# A minibinder for the hydrogenase maturation factor HypA

The target is bacterial HypA: MHELSVTQGLVDMLVEEAEKRKVKKVTKVTVVIGELTGIESESVKFYFDILTENTVAEGAELVFKIVRAQFKCTQCGNVFERSNFTFKCPVCGGQGVLIDKRGKEFYIESIEVE

The starting design is a 67-residue minibinder: QYSVEEKNDDGVTVIRYRWTYEDIMARKREMKRKGYTSMRRRLRKALKKAEPGSERYRAILEILAQL

This is the structural model for those sequences.
């Protein structure tokens, strides 16, 4: 279950960082998720709420920023986002290639604390 | 690993990070090696509050089983 595994690691780092900084409360956590990771934000939220109970992050708002994958057509150079399940260029039908690994991100961007 | 502390327009302290997936998974491996004593304790406390048979209750049991 990769959402549980990732969320465990997230919470581990968050709690350690909050303890190191001696914050009173973590009130918000902003997470960036690339669409190609397959990570469902609702599952992350579910596990986060469970794993943070009785920590300084209990009740914190989880905000998700979703990063869309971008492809460049090898035939015509058109830049497009994936529609449904195709990598085909919507202009010419040529093969799309992923730009700069966009859409494979997963990271903590920021937290808000008291 | 860099962090920047600042205040937003409402006076709230915001800390910005670059915790990548690799950083997160490395931390998880370290905590697993150490046995997750604190997380087990917190989850057992949460289990006592959860309604038996609920989705939350079953999830806590599953997490505890795999720690």

The site has helical and strand regions. One target helix presents Ser5, Val6, Gln8, Asp12, Met13, Glu17 and Arg21, and another presents Phe46, Ile50 and Leu51, followed by a loop bearing Glu53. The target strand from Phe106 to Val113 offers backbone hydrogen bonds. All structures and binding outcomes here are computed predictions, not measurements. Each variant is made by mutating the running best, initially the starting design.

1. Given aspartate in place of Ile15 and asparagine in place of Lys49, the variant is expected to fall short of the running best in binding. Ile15 lies against target Arg21, Ile111 and Val113 and pairs with the Ile111 backbone, whereas aspartate only grazes target Glu109. Asn49 gives up a salt bridge to target Glu53. Either loss could be responsible.

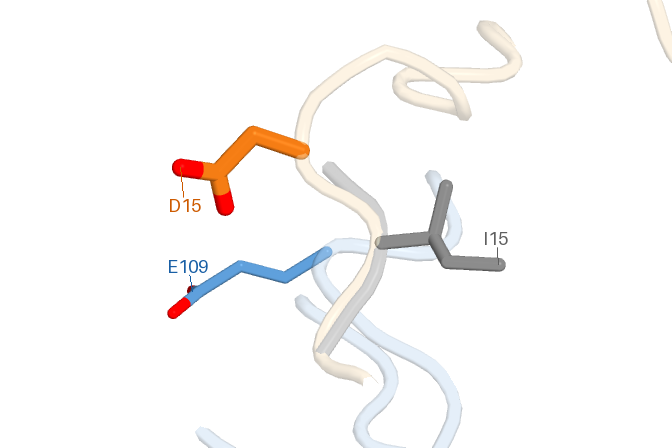
Aspartate in place of Ile15 near target Glu109, with the old binder laid onto the new pose, the old side chain gray, the new one orange and the target blue. Each close-up shows one of several predicted models, with close polar atoms joined by dashes; the description keeps to bonds found in a majority of the models.

2. With phenylalanine in place of Val12 and isoleucine in place of Lys28, the binder is predicted to bind more weakly than the running best. Binder position 12 shifts its contact from target Glu112 to Glu114. Ile28 still meets target Ser5 and Gly9 but misses Gln8, perhaps for lack of reach. Binder Tyr36 also loses its hydrogen bond to target Asp12.

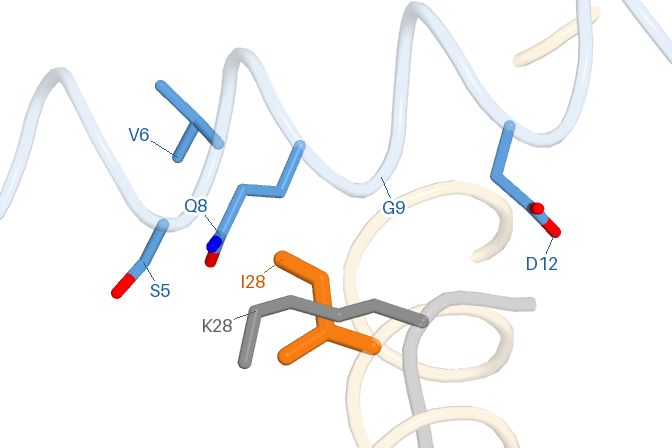
Isoleucine in place of Lys28, with target Ser5, Gln8 and Gly9.

3. Following the introduction of serine in place of Met25 and alanine in place of Arg42, the modelled complex is far less stable. Met25 had covered target Val6, while Arg42 had hydrogen-bonded to the backbone of target Leu51 and rested against Asn54 and Thr55. Small side chains probably cannot fill these roles, but the variant's pose is too uncertain to interpret.

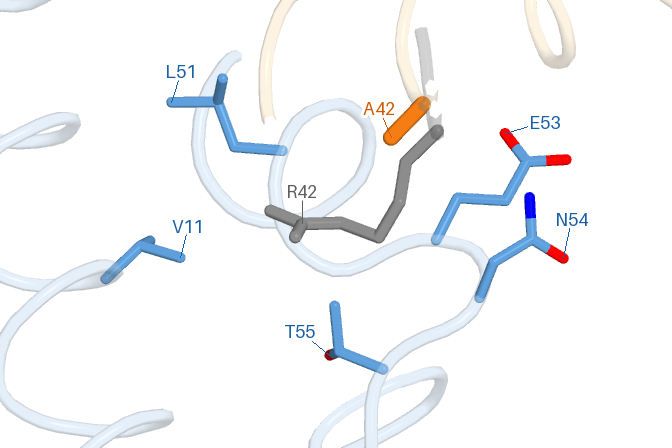
Alanine in place of Arg42, with target Leu51, Asn54 and Thr55.

4. Given proline in place of Thr13 and lysine in place of Arg56, the variant is expected to roughly equal the running best, which is retained. Proline keeps the backbone hydrogen bond to target Val113. Lysine, long and positive like arginine, preserves both the contact with target Ile50 and the salt bridge to Glu53.

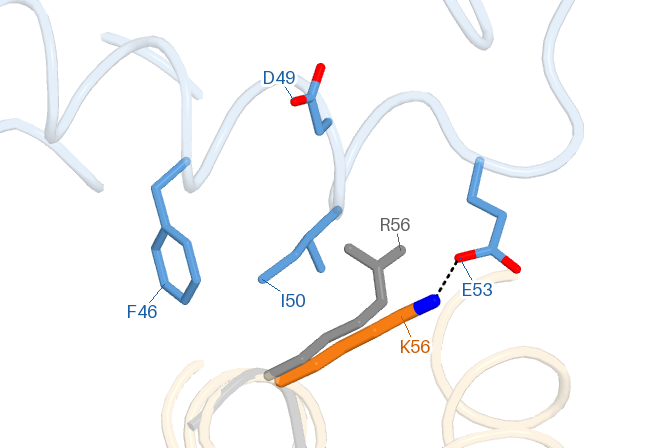
Lysine in place of Arg56, with target Ile50 and Glu53.

5. With valine in place of Arg18 and tyrosine in place of Met39, predicted binding is far weaker. Binder position 18 makes little contact either way. Tyr39 keeps methionine's contacts with target Gln8 and Leu51 and adds hydrogen bonds to Gln8 and Asp12, but binder Gln66 and Tyr36 lose theirs to those same residues. The larger ring may be displacing its neighbours.

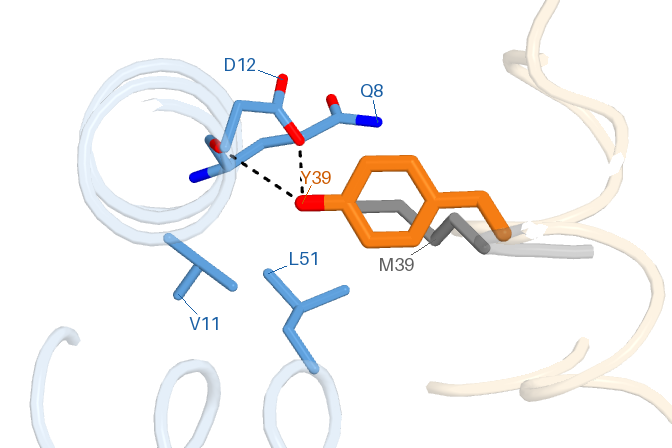
Tyrosine in place of Met39, with target Gln8, Asp12 and Leu51.

6. Following the introduction of phenylalanine in place of Val12 and tyrosine in place of Lys28, the modelled complex is more stable, and this variant becomes the running best. Phe12 again meets target Glu114. Tyr28 lies across target Ser5 and Gln8 and hydrogen-bonds to Ser5. Variant 2 differs only at position 28, so tyrosine is favored over isoleucine there, plausibly for its reach and polar tip.

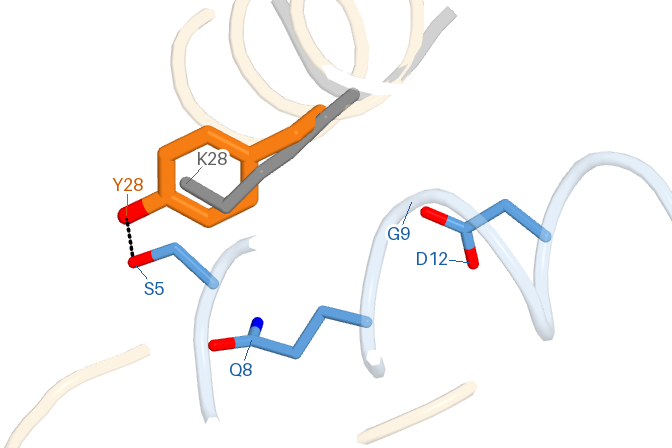
Tyrosine in place of Lys28, with target Ser5 and Gln8.

7. Given lysine in place of Met31 and arginine in place of Glu55, the variant is expected to bind about as well as the running best, and is not carried forward. Binder position 31 still touches target Asp12, and position 55 still touches target Phe46. Neither new positive charge forms a salt bridge with the target.

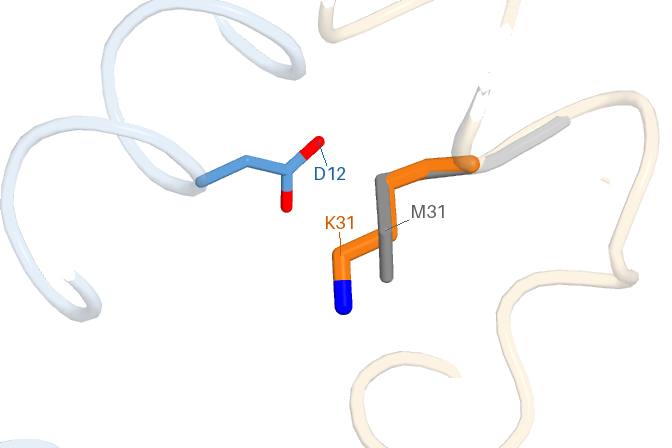
Lysine in place of Met31, with target Asp12.

8. With phenylalanine in place of Asn8 and aspartate in place of Arg56, the binder is predicted to bind far more weakly. Phe8 cannot supply asparagine's hydrogen bond to target Glu112. Asp56 loses both the contact with target Ile50 and the salt bridge to Glu53. A short, negative side chain probably suits this acidic neighbourhood poorly.

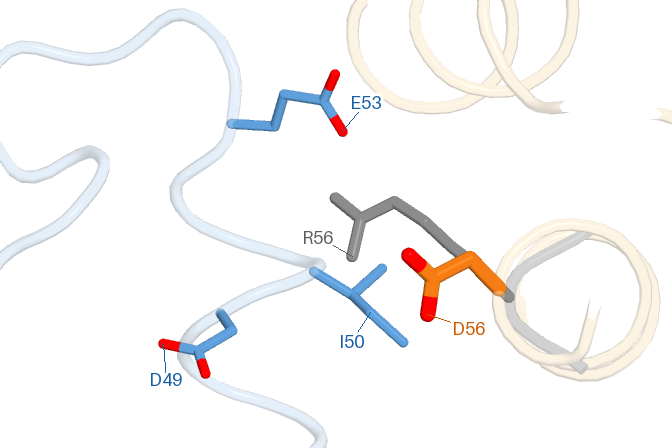
Aspartate in place of Arg56, with target Asp49, Ile50 and Glu53.

9. Following the introduction of valine in place of Ile15 and tryptophan in place of Ile63, the computed complex is far less stable. Valine keeps the backbone bond to target Ile111 but no longer packs against it. Tryptophan meets the same target residues as isoleucine (Leu4, Tyr47, Ile50 and Leu51), yet binder Tyr36 loses its bond to target Asp12. Too little bulk at one site or too much at the other could explain the result.

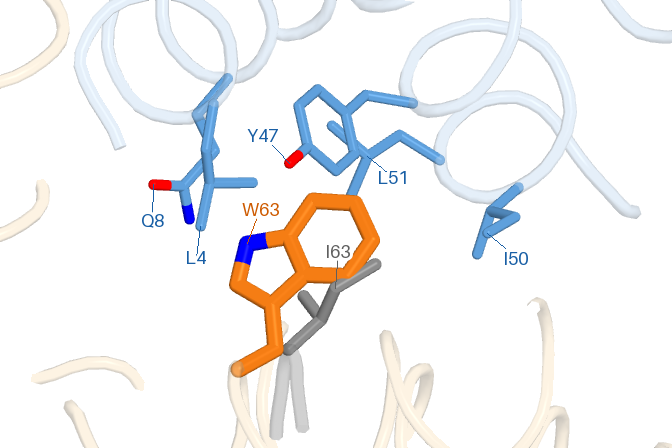
Tryptophan in place of Ile63, with target Leu4, Tyr47, Ile50 and Leu51.

10. Given tyrosine in place of Arg42 and lysine in place of Ala46, the variant is expected to fall short of the running best. Tyr42 trades arginine's hydrogen bond to the target Leu51 backbone for bonds to Glu53 and Asn54, and Lys46 adds a salt bridge to target Glu53. However, binder Met39 parts from target Gln8 and Leu51, and lost packing may outweigh the polar gains.

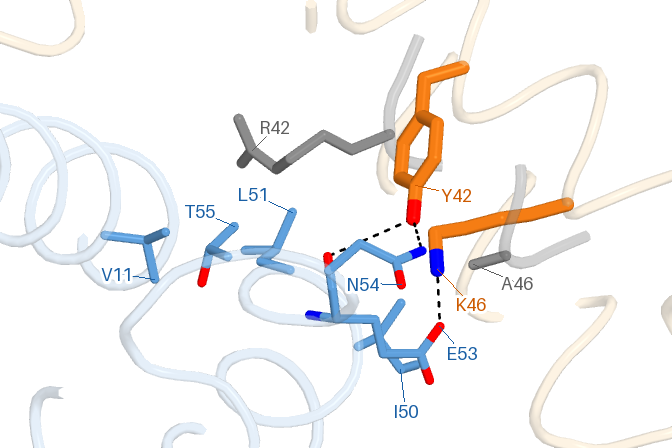
Tyrosine in place of Arg42 and lysine in place of Ala46, with target Leu51, Glu53 and Asn54.

11. With lysine in place of Arg18 and glutamate in place of Asp23, predicted binding is about as strong as before, and the running best stands. Both mutations conserve charge. Lys18 leaves target Tyr107 and Glu23 only brushes target Met13, suggesting that the original contacts contribute little.

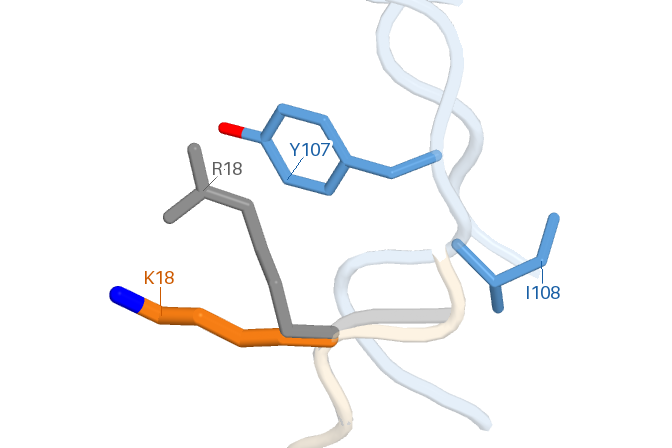
Lysine in place of Arg18, with target Tyr107 and Ile108.

12. Following the introduction of arginine in place of Trp19 and phenylalanine in place of Arg27, the modelled complex is less stable. Arg19 keeps contact with target Met13 and Ile108, loses Leu14 and gains a salt bridge to Glu17. Meanwhile, binder Tyr17 loses its hydrogen bonds to target Glu17 and Arg21. Phe27 touches target Glu16 but cannot replace arginine's salt bridge to it.

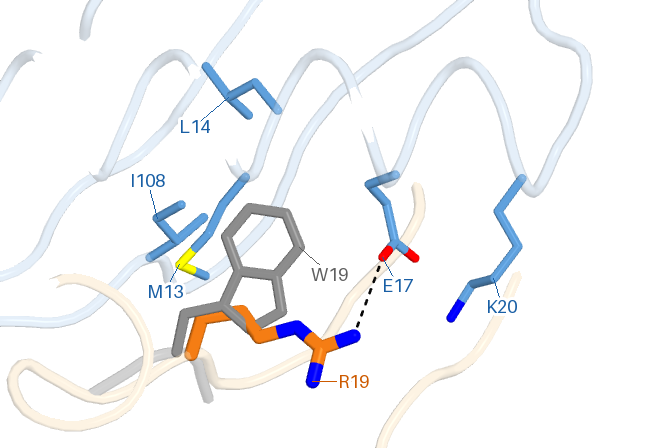
Arginine in place of Trp19, with target Met13, Leu14, Glu17 and Ile108.

13. Given methionine in place of Tyr17 and arginine in place of Trp19, the variant is expected to surpass the running best, and replaces it. Met17 forgoes tyrosine's side-chain hydrogen bonds and settles against target Ile108 and Ile111, with backbone pairing intact. Arg19 again bridges to target Glu17, despite the nearby positive charges of target Lys20 and Arg21. The contrast with variant 12 may arise because methionine suits Arg19 better, because binder Arg27 is retained, or both.

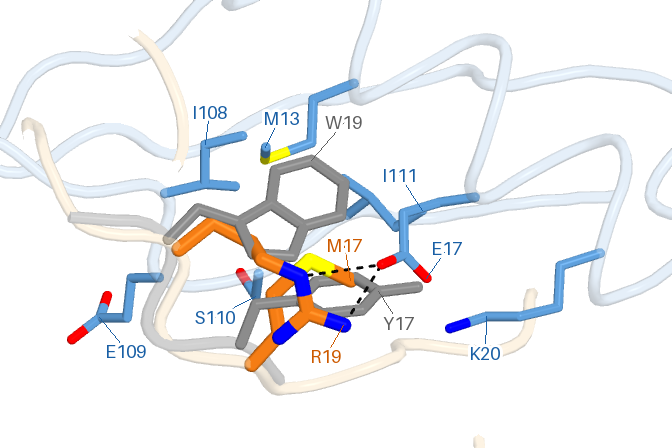
Arginine in place of Trp19 and methionine in place of Tyr17, with target Glu17, Ile108 and Ile111.

14. With glutamate in place of Phe12 and leucine in place of Arg18, the binder is predicted to bind far more weakly. Leu18 keeps the contact with target Tyr107. Glu12 gives up packing against target Glu114 and brings a negative charge close to Glu112, making repulsion a likely contributor. Binder Tyr36 also loses its bond to target Asp12.

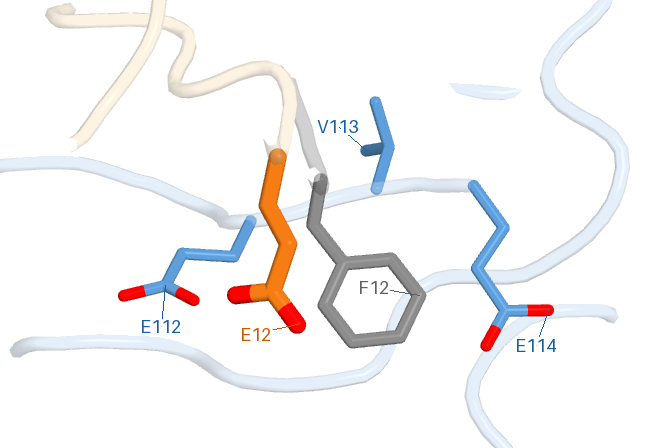
Glutamate in place of Phe12, with target Glu112 and Glu114.

15. Following the introduction of methionine in place of Ile15 and glutamine in place of Arg56, the computed complex is less stable. Met15 holds target Arg21 and Ile111 but loses Val113. Neutral Gln56 forfeits the salt bridge to target Glu53 and the contact with Ile50. Both mutations may contribute.

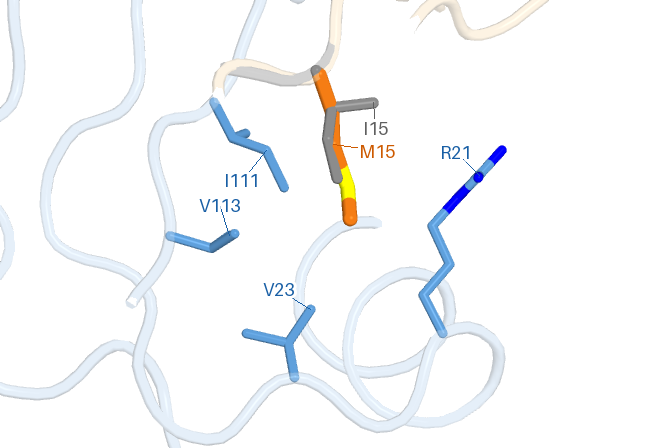
Methionine in place of Ile15, with target Arg21, Ile111 and Val113.

16. Given valine in place of Phe12 and arginine in place of Glu55, the variant is expected to surpass the running best, and both mutations are carried forward. The restored Val12 returns from target Glu114 to Glu112, while Arg55 rests on target Phe46 as glutamate did. These contacts do not explain the gain. Positive charge may suit the acidic target, although Arg55 brought no net benefit alongside Lys31 in variant 7.

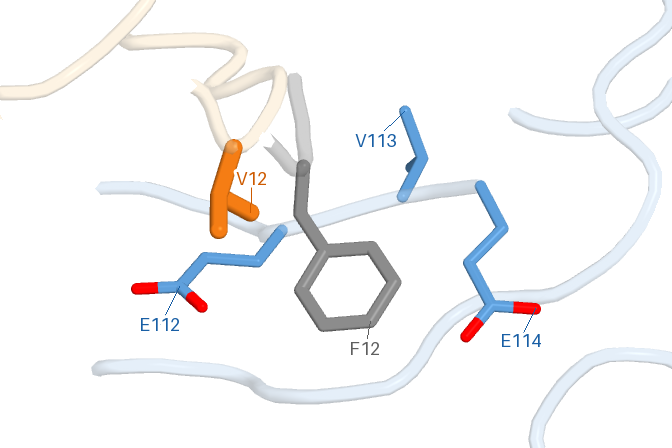
Valine in place of Phe12, with target Glu112 and Glu114.

17. With serine in place of Ile15 and tryptophan in place of Tyr21, predicted binding is far weaker. Ser15 keeps the backbone pairing and hydrogen-bonds to target Arg21, but loses the packing against Arg21 and Val113. Trp21 retains target Val6 and Phe106 and also reaches Ile39, while nearby binder Ile24 loses target Ile108. Reduced nonpolar cover and crowding by the larger ring are both possible causes.

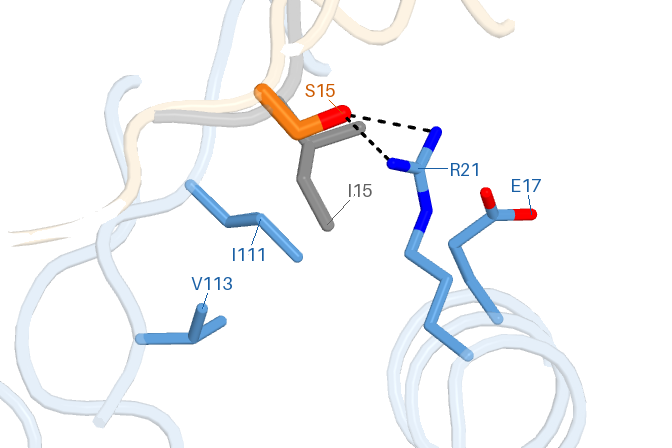
Serine in place of Ile15, with target Arg21, Ile111 and Val113.

18. Following the introduction of arginine in place of Met25 and leucine in place of Ile63, the modelled complex is far less stable. Methionine had covered target Ser5 and Val6, whereas arginine finds no lasting partner. Leucine keeps target Leu4 but loses Tyr47 and Leu51, suggesting that branching matters even at equal size. The salt bridge from binder Arg19 to target Glu17 also disappears.

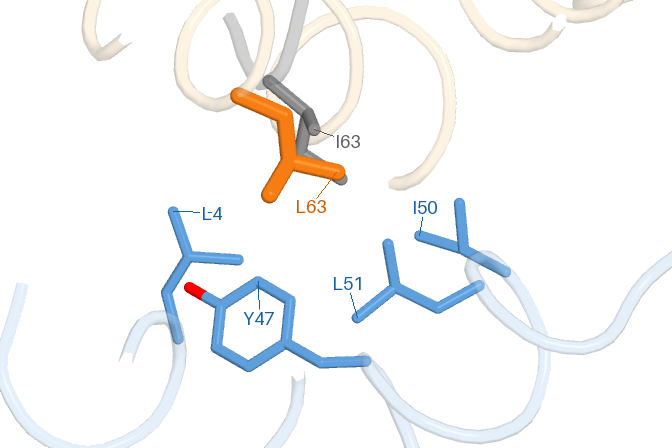
Leucine in place of Ile63, with target Leu4, Tyr47 and Leu51.

The overall best is variant 16, which has a confidently modelled interface and is predicted to bind far better than the starting design. It carries methionine in place of Tyr17, arginine in place of Trp19, tyrosine in place of Lys28 and arginine in place of Glu55.

Its sequence is: QYSVEEKNDDGVTVIRMRRTYEDIMARYREMKRKGYTSMRRRLRKALKKAEPGSRRYRAILEILAQL

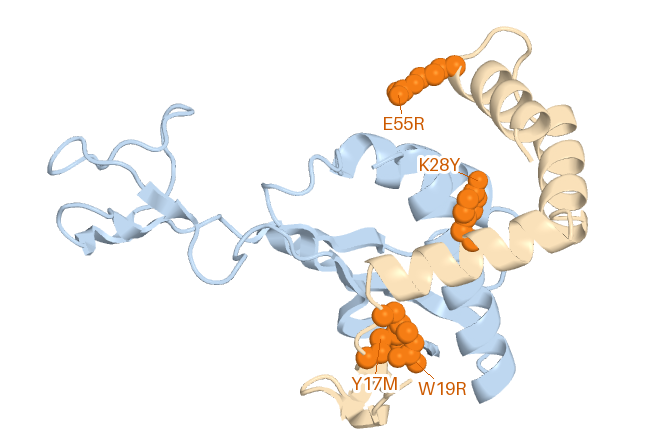
The whole final complex, with the target pale blue, the binder pale orange and the side chains that differ from the start as orange spheres.

Along the target strand, the predictions favor backbone hydrogen bonds from binder positions 13, 15, 17, 19 and 21, supported by nonpolar packing. They favor isoleucine at position 15, against target Arg21, Ile111 and Val113: every variant replacing it fares worse, though each carries a second mutation. Binder Met17 and Arg19 are favored as a pair, covering target Ile108 and Ile111 and bridging to Glu17.

On the target helices, the predictions favor binder Tyr28 over target Ser5 and Gln8, and the retention of nonpolar Met25, Met39 and Ile63 against target Val6, Leu51 and Tyr47. They also favor keeping long, positive binder side chains: Arg27 by target Glu16, Arg42 at the target Leu51 backbone, and arginine or lysine at position 56 by target Glu53.

As far as paired mutations allow a judgment, the predictions disfavor acidic residues at binder positions 12, 15 and 56, and larger aromatic side chains at positions 21, 39 and 63. They also disfavor new polar contacts that come at the cost of existing packing, and changes that break the hydrogen bond from binder Tyr36 to target Asp12.